Nanobody mutations against a fibronectin type-III domain-containing protein

The target is a fibronectin type-III domain-containing protein from the Bacteroidota/Chlorobiota group, possibly a single domain of it: MKSMPVTNVSVTRGDENGEINITWDSLRHAELYVIQYGTGSRGDQKEDVSWKVADIINESNYTIKGLKKSKTYLFRVAAVTAKKQGPWSKTVKKSIDNN

The starting nanobody, numbered sequentially along its chain: EVQLVESGGGLVQPGGSLRLSCTTSTSIFSDYLMGWYRQAPGKQRELVASIYNEDNPRYADSMKGRFTISRDNARNTVFLEMNNLTTEDTAVYYCNAIDLSYGSPIYSYWGQGTQVTVSS

Co-folded model of the target and the binder:
């Protein structure tokens, strides 16, 4: 079985303030996707990110709500198969509501 | 190494109910994505339900409305309530734990399984 990273993770502004939409290319054998976000308060240094789970879902898109204005967030997604969780996607960065 | 012990399987008639339990050995249970998978003879293992914390249950479409997953973090235990069982639900049911800890390699732990047989 292939344990490939999720690809083409895209983060765009959501419908309401503090919302973002996240989408990615689905993987054939994925049962679920784990979506994490966090803050890189000193820019994009990954060693200091405190990752939180936004949700765990079975579709290839999700809306994250309640994010703070003027704050920069980092996002990543991993697929879960019937055997294990695959590797994290590339990290994607997005600033909320000041773009 | 995380150990998972399933219980609650058995023989039940169609339309019946069972409650599966899975107890884990880890002190950081609340950080794990817990799940139930099943494998019927001659079929591939498939997701039944998963839960991350008490507010985030997910179900395979075919189990929607019949099965309920829940967890008790104080007892390091995840449950699967199965209602309105049919012969199609006959399978070995496996407990699964996925470590979502920050920065760690991602590991999946499996129990040995508990047999559920639905037969007249």

All structures and binding effects here are computed predictions, not laboratory measurements.

1. Q: Is p.Tyr52Met/p.Asn56Ile/p.Ile106Val a good idea or a bad idea for binding? A: A bad idea; predicted binding drops, and the variant cannot be placed reliably. In the starting binder, CDR2's Tyr52 rests against target Val53 and Ile56, Asn56 grazes the target, and CDR3's Ile106 makes no lasting contact. Losing the aromatic ring may matter, but no mutation is isolated.

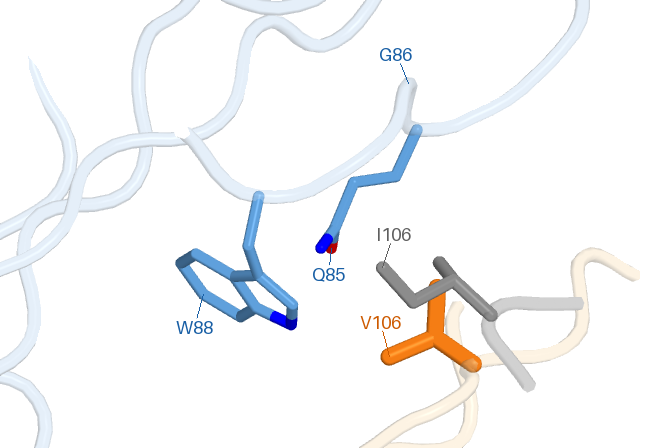
Mutation p.Ile106Val, overlaid on the earlier pose near target Gln85, Gly86 and Trp88, with the old side chain gray, the new one orange and target residues blue. Dashes in these pictures mark polar contacts in a single prediction; the text follows the consensus of the predictions, so the two can differ.

2. Q: What happens to affinity when p.Arg58Tyr is introduced? A: Predicted affinity falls, and the binding mode becomes uncertain. Arg58, in CDR2, forms a salt bridge with target Asp55 and a hydrogen bond to the backbone of target Ile56. Neutral tyrosine cannot supply that charge pairing, which probably explains the loss.

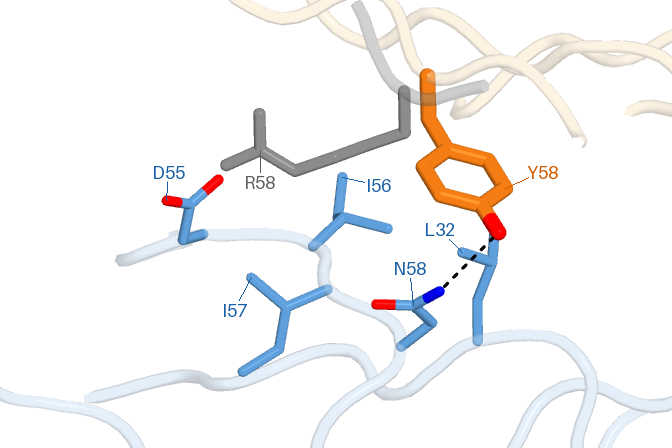
Mutation p.Arg58Tyr with target Leu32, Asp55 and Ile56.

3. Q: How does p.Ser108Tyr compare with the running best? A: It falls short in predicted affinity and has no dependable placement. Ser108, in CDR3, lies against target Lys84, where a large ring may not fit.

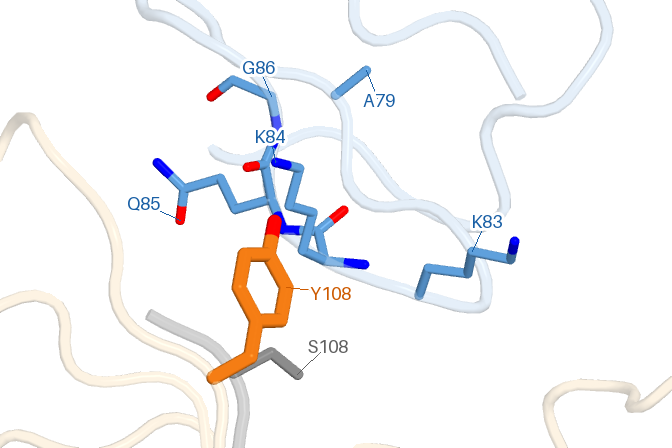
Mutation p.Ser108Tyr, overlaid on the earlier pose near target Lys83, Lys84 and Gln85.

4. Q: Good idea or bad idea for binding: p.Asn56Asp? A: Bad idea; modelled binding weakens, with no clear docking position. Binder Asn56 only brushes target Asp55 and Ile56. Aspartate is similar in size but negative, so repulsion from Asp55 is a plausible cause.

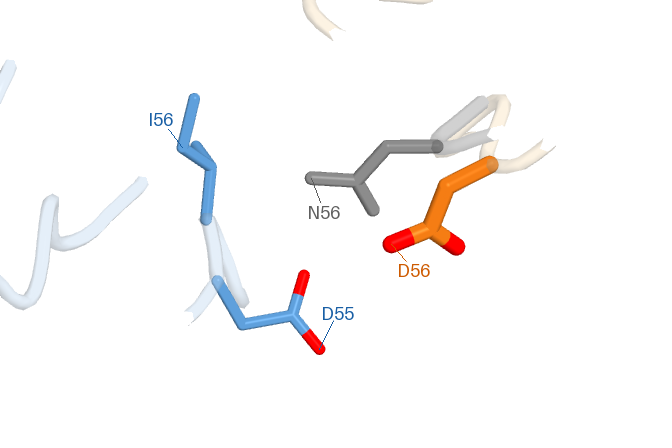
Mutation p.Asn56Asp, overlaid on the earlier pose near target Asp55 and Ile56.

5. Q: What does p.Tyr52Gly/p.Arg58Lys/p.Ile106Thr do to affinity? A: Predicted affinity falls sharply, and the complex is poorly defined. Glycine removes the ring covering target Val53 and Ile56. Lysine keeps a positive charge for target Asp55 but lacks arginine's hydrogen-bonding range, while threonine makes position 106 more polar. Any of these could contribute.

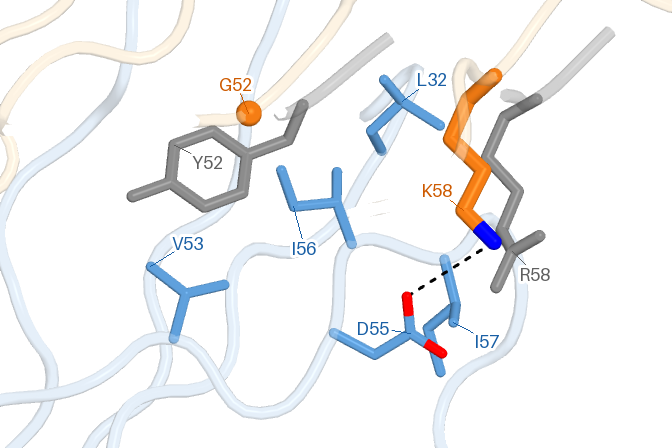
Mutations p.Arg58Lys/p.Tyr52Gly with target Val53, Asp55 and Ile56.

6. Q: How does p.Ser108Arg measure up to the running best? A: Its predicted affinity is lower, and its position on the target is unresolved. Arginine puts bulk and positive charge where serine meets target Lys84. Since tyrosine also loses here, size is the simpler inference, though repulsion could add to it.

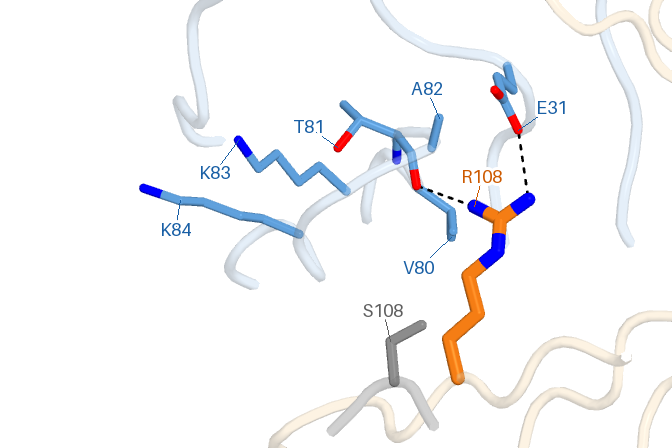
Mutation p.Ser108Arg with target Ala82, Lys83 and Lys84.

7. Q: Is p.Tyr52Val good or bad for binding? A: Bad; predicted binding drops, without a trustworthy pose. Valine is hydrophobic but probably too short to cover target Val53 and Ile56 as the tyrosine ring does.

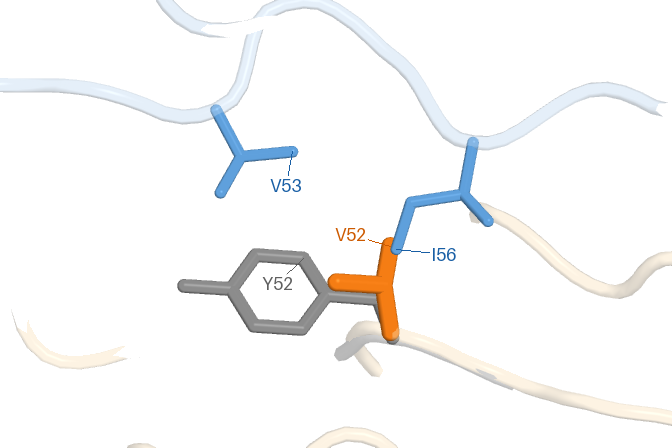
Mutation p.Tyr52Val, overlaid on the earlier pose near target Val53 and Ile56.

8. Q: What happens to affinity with p.Ile106Leu? A: Predicted affinity rises greatly, and this becomes the running best. Isoleucine has no stable partner, whereas leucine sits against target Trp88, perhaps because branching farther from the backbone suits that ring. Binder Leu100 gains a backbone hydrogen bond to target Gln36, and Tyr102 gains packing and a hydrogen bond at target Asp48. The binder loses Ser108's contact with target Lys84 and Trp110's hydrogen bond to target Lys83, suggesting that CDR3 settles differently.

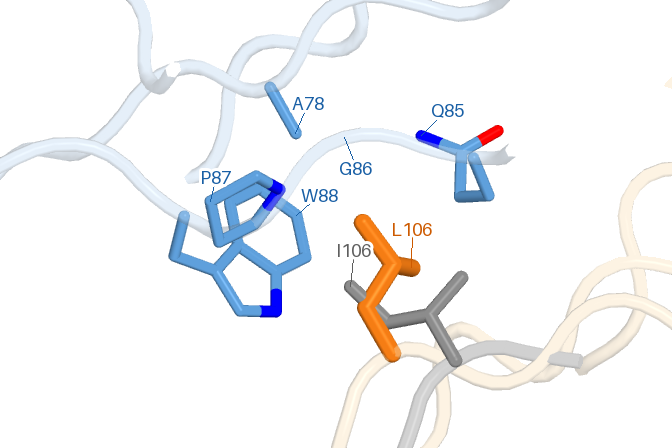
Mutation p.Ile106Leu with target Gln85, Gly86 and Trp88.

9. Q: How does p.Tyr107Ser compare with the running best? A: It outperforms it in predicted affinity and is carried forward. Neither side chain at this CDR3 position holds a contact with the target, and binder Tyr102 even loses a hydrogen bond to target Val49 and packing against Ser50. The contacts do not explain the gain.

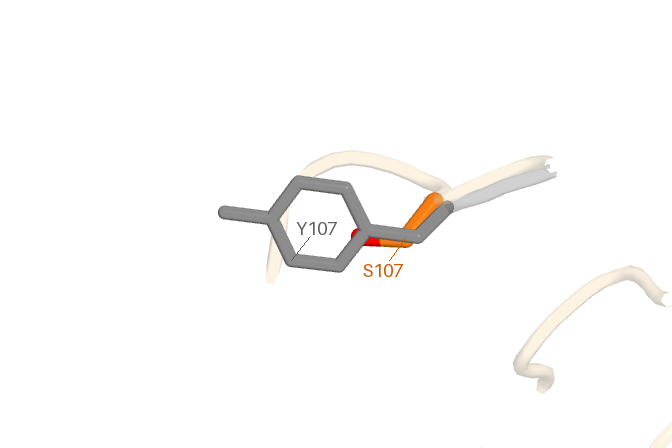
Mutation p.Tyr107Ser, with no target residue close enough to draw.

10. Q: Good idea or bad idea: p.Leu106Arg? A: Bad idea; predicted binding drops steeply, and no reliable arrangement emerges. Leu106 nestles against target Gln85 and Trp88. A long, charged side chain probably suits that spot less well than a compact hydrophobic one.

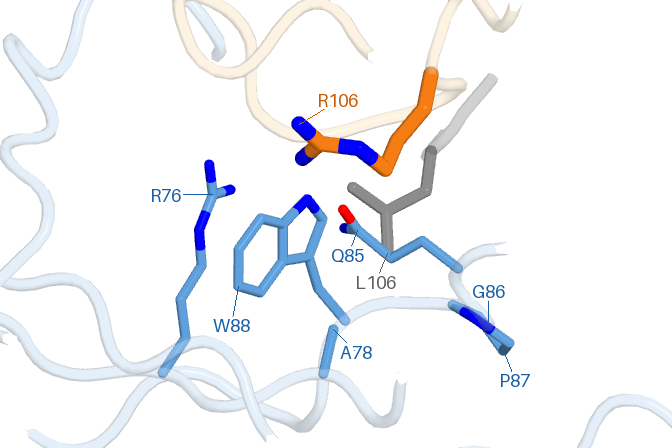
Mutation p.Leu106Arg with target Arg76, Gln85 and Trp88.

11. Q: What happens to affinity when p.Asn56Arg/p.Tyr102Phe/p.Leu106Thr is introduced? A: Predicted affinity falls a long way. Binder Arg56 trades asparagine's hydrogen bond with target Asp55 for one to the Ala54 backbone. Phe102 loses tyrosine's hydrogen bond to the target Glu47 backbone and its packing on that loop. Thr106 hydrogen-bonds to target Gln85 but leaves Trp88. Binder Ile98 and Trp110 gain contacts, apparently too little to offset the CDR3 losses.

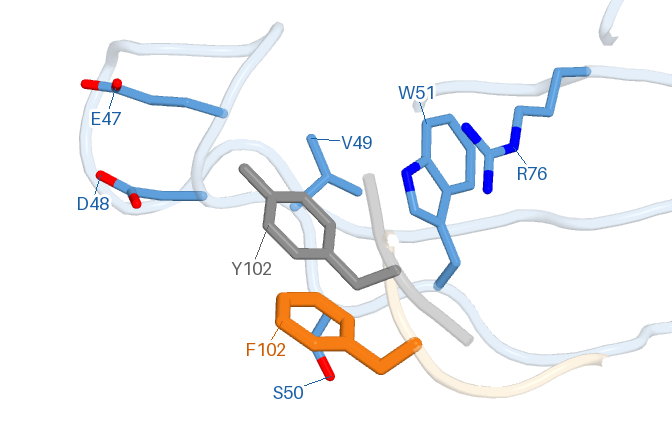
Mutation p.Tyr102Phe with target Glu47, Asp48, Val49 and Trp51.

12. Q: Where does p.Ser108Thr stand against the running best? A: Below it in predicted affinity. Ser108 now lies against target Gln85, which threonine only skims. Binder Leu100 loses target Trp88, although Ile98 and Tyr102 gain contacts. Even an extra methyl group seems to disturb the fit, consistent with a need for smallness here.

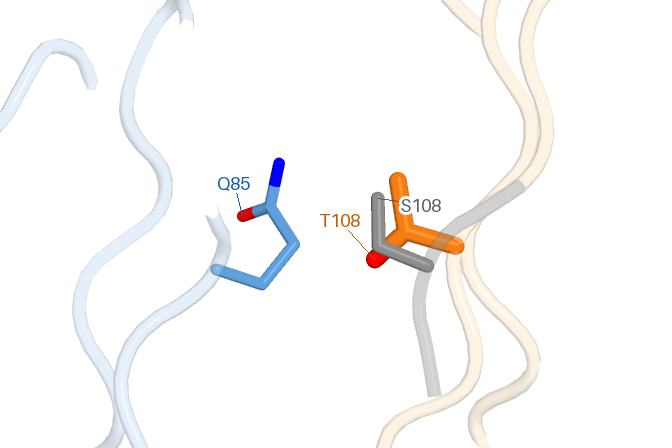
Mutation p.Ser108Thr with target Gln85.

13. Q: Is p.Tyr52Phe/p.Tyr102Phe/p.Gly103Ser a good or a bad idea? A: A bad one; modelled binding drops heavily. Phe52 preserves the contacts with target Val53 and Ile56. Phe102 meets target Ser50 and Trp51 but, lacking a hydroxyl, loses the hydrogen bond to Glu47, and Ser103 loses glycine's faint contact with target Arg76. Binder Leu100 and Ser108 also shed contacts. This points toward CDR3 without singling out a mutation.

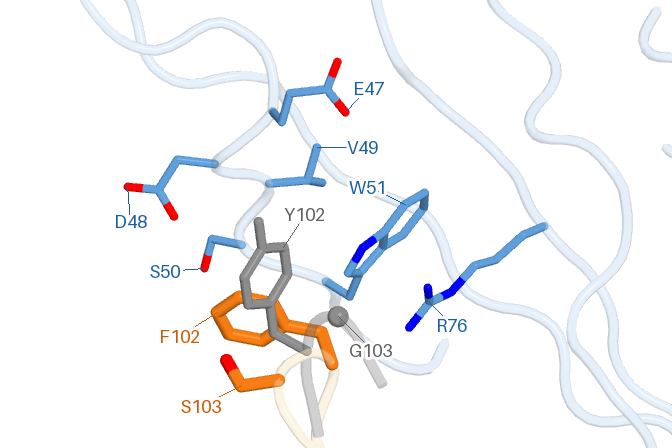
Mutations p.Tyr102Phe/p.Gly103Ser with target Glu47, Ser50, Trp51 and Arg76.

14. Q: What does p.Asn56Ile/p.Pro57Ile/p.Ser104Glu do to affinity? A: Predicted affinity rises, making this the running best. Binder position 56 exchanges its hydrogen bond to target Asp55 for hydrophobic contact with target Ile56. Position 57 stays off the target, and Glu104, like serine, just grazes target Trp88. Binder Leu47 gains a backbone hydrogen bond to target Glu31 and Ile98 meets target Gln85, while Leu100 loses Trp88. The isoleucine pairing may help, but it is not isolated, and p.Asn56Ile also belongs to the losing set in trial 1.

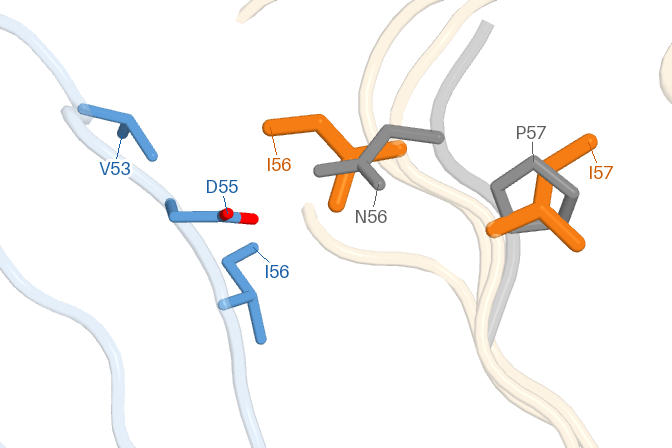
Mutations p.Asn56Ile/p.Pro57Ile with target Val53, Asp55 and Ile56.

15. Q: How does p.Leu33Val/p.Tyr52Asp/p.Ile98Phe compare with the running best? A: It falls far short in predicted affinity and cannot be docked with confidence. Valine shortens the CDR1 residue touching target Ile56, aspartate brings charge to the same hydrophobic patch, and phenylalanine may crowd target Val80 and Gln85, where CDR3's Ile98 fits. Their separate effects are unknown.

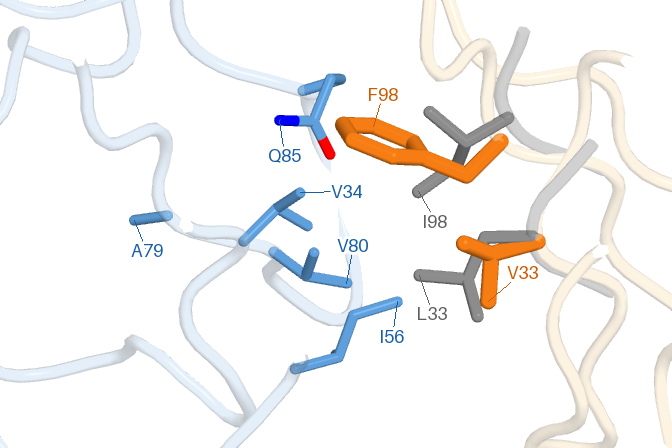
Mutations p.Ile98Phe/p.Leu33Val, overlaid on the earlier pose near target Ile56, Val80 and Gln85.

16. Q: Good idea or bad idea for binding: p.Leu33Ile/p.Tyr102Leu/p.Leu106His? A: Bad idea; predicted binding declines. Ile33 keeps contact with target Ile56. Leu102 gives up tyrosine's hydrogen bonds to the target Glu47 and Asp48 backbones and its packing with Val49 and Trp51. His106 leaves target Trp88 and hardly reaches Gln85, and Leu100 loses its bond to target Gln36. The CDR3 losses probably outweigh gains at binder Arg58, Ser108 and Trp110.

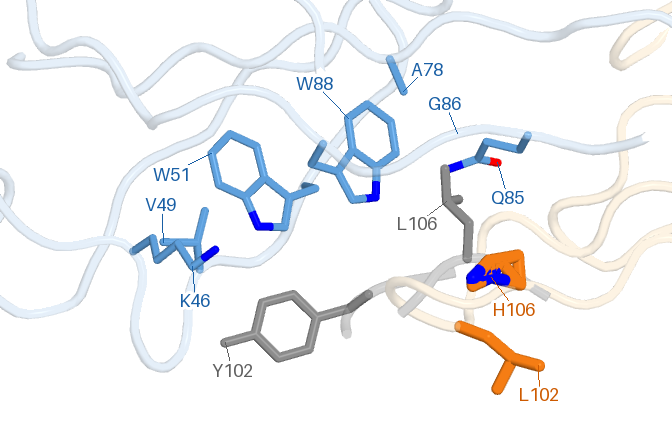
Mutations p.Leu106His/p.Tyr102Leu with target Val49, Trp51, Gln85 and Trp88.

17. Q: What happens to affinity with p.Ile56Leu/p.Tyr102Ile/p.Leu106Met? A: Predicted affinity falls. Binder Leu56 shifts from target Ile56 to Asp55, and Tyr52 also loses target Ile56. Ile102 abandons the loop that tyrosine holds, only brushing target Arg76 and Trp88, while Met106 retains just a faint contact with target Gln85. Binder Arg58 and Trp110 gain contacts, but hydrophobicity without the matching shape seems insufficient.

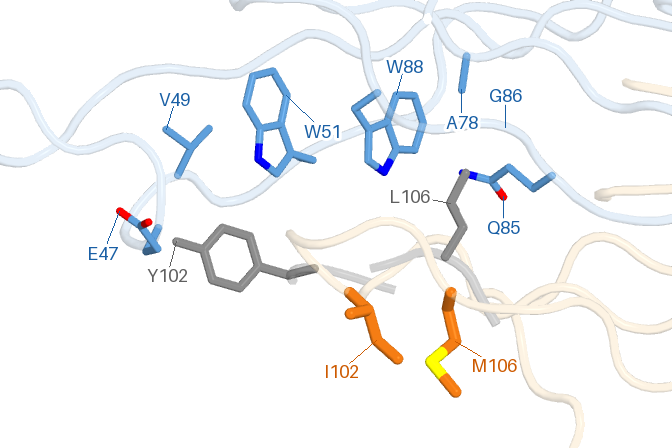
Mutations p.Tyr102Ile/p.Leu106Met with target Glu47, Trp51, Gln85 and Trp88.

18. Q: How does p.Tyr52Asn/p.Ile56Ala/p.Leu106Val fare against the running best? A: Far worse in predicted affinity, with no settled binding mode. All three mutations shrink side chains that touch the target: positions 52 and 56 at target Ile56, and 106 at target Gln85 and Trp88. Lost hydrophobic coverage is a likely cause.

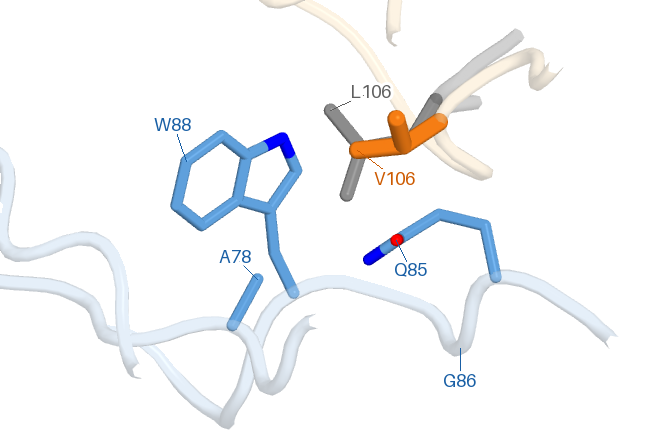
Mutation p.Leu106Val, overlaid on the earlier pose near target Gln85, Gly86 and Trp88.

19. Q: Is p.Ser50Arg/p.Ile56Thr/p.Glu104Val good or bad for binding? A: Bad; predicted binding drops sharply, and the placement is unreliable. Arginine may be too large where CDR2's Ser50 skims target Leu32. Threonine offers target Ile56 a less hydrophobic partner, and valine replaces a glutamate that scarcely meets target Trp88. No single mutation can be blamed.

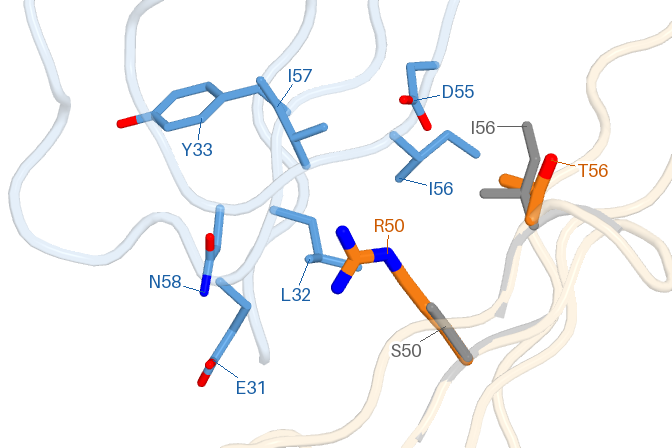
Mutations p.Ser50Arg/p.Ile56Thr, overlaid on the earlier pose near target Leu32, Asp55 and Ile56.

The overall best comes from trial 14 and carries p.Asn56Ile/p.Pro57Ile/p.Ser104Glu/p.Ile106Leu/p.Tyr107Ser. Its modelled interface is confident, and its predicted binding is far better than the starting design's.

Its sequence is: EVQLVESGGGLVQPGGSLRLSCTTSTSIFSDYLMGWYRQAPGKQRELVASIYNEDIIRYADSMKGRFTISRDNARNTVFLEMNNLTTEDTAVYYCNAIDLSYGEPLSSYWGQGTQVTVSS

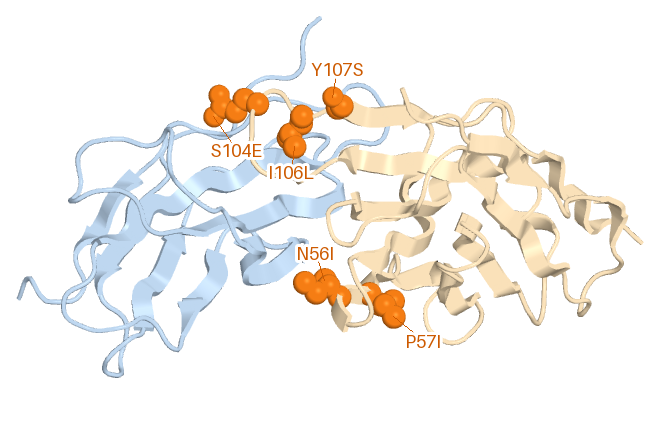
The whole final complex, with the target pale blue, the binder pale orange and side chains that differ from the start as orange spheres.

The predictions favor a binder that surrounds target Ile56 with hydrophobic side chains: Leu33, a tyrosine ring at 52 and, less certainly, isoleucine at 56. Beside them, Arg58 pairs with target Asp55. In CDR3 they favor leucine at 106 against target Gln85 and Trp88, the largest gain from one mutation, and small serines at 107 and 108. Tyr102 appears to need both ring and hydroxyl for the target loop from Glu47 to Trp51, though it is only ever changed alongside other residues.

Binder Ile98 and Leu100 add hydrophobic contact with target Val80 and Val34. In the framework, Tyr37, Arg45 and Trp110 meet target Ala82, and Leu47 meets target Glu31 and Leu32; these framework positions are untested. The predictions argue against small side chains at binder position 52, negative charge at 56, loss of arginine at 58, arginine at 106 and anything larger than serine at 108.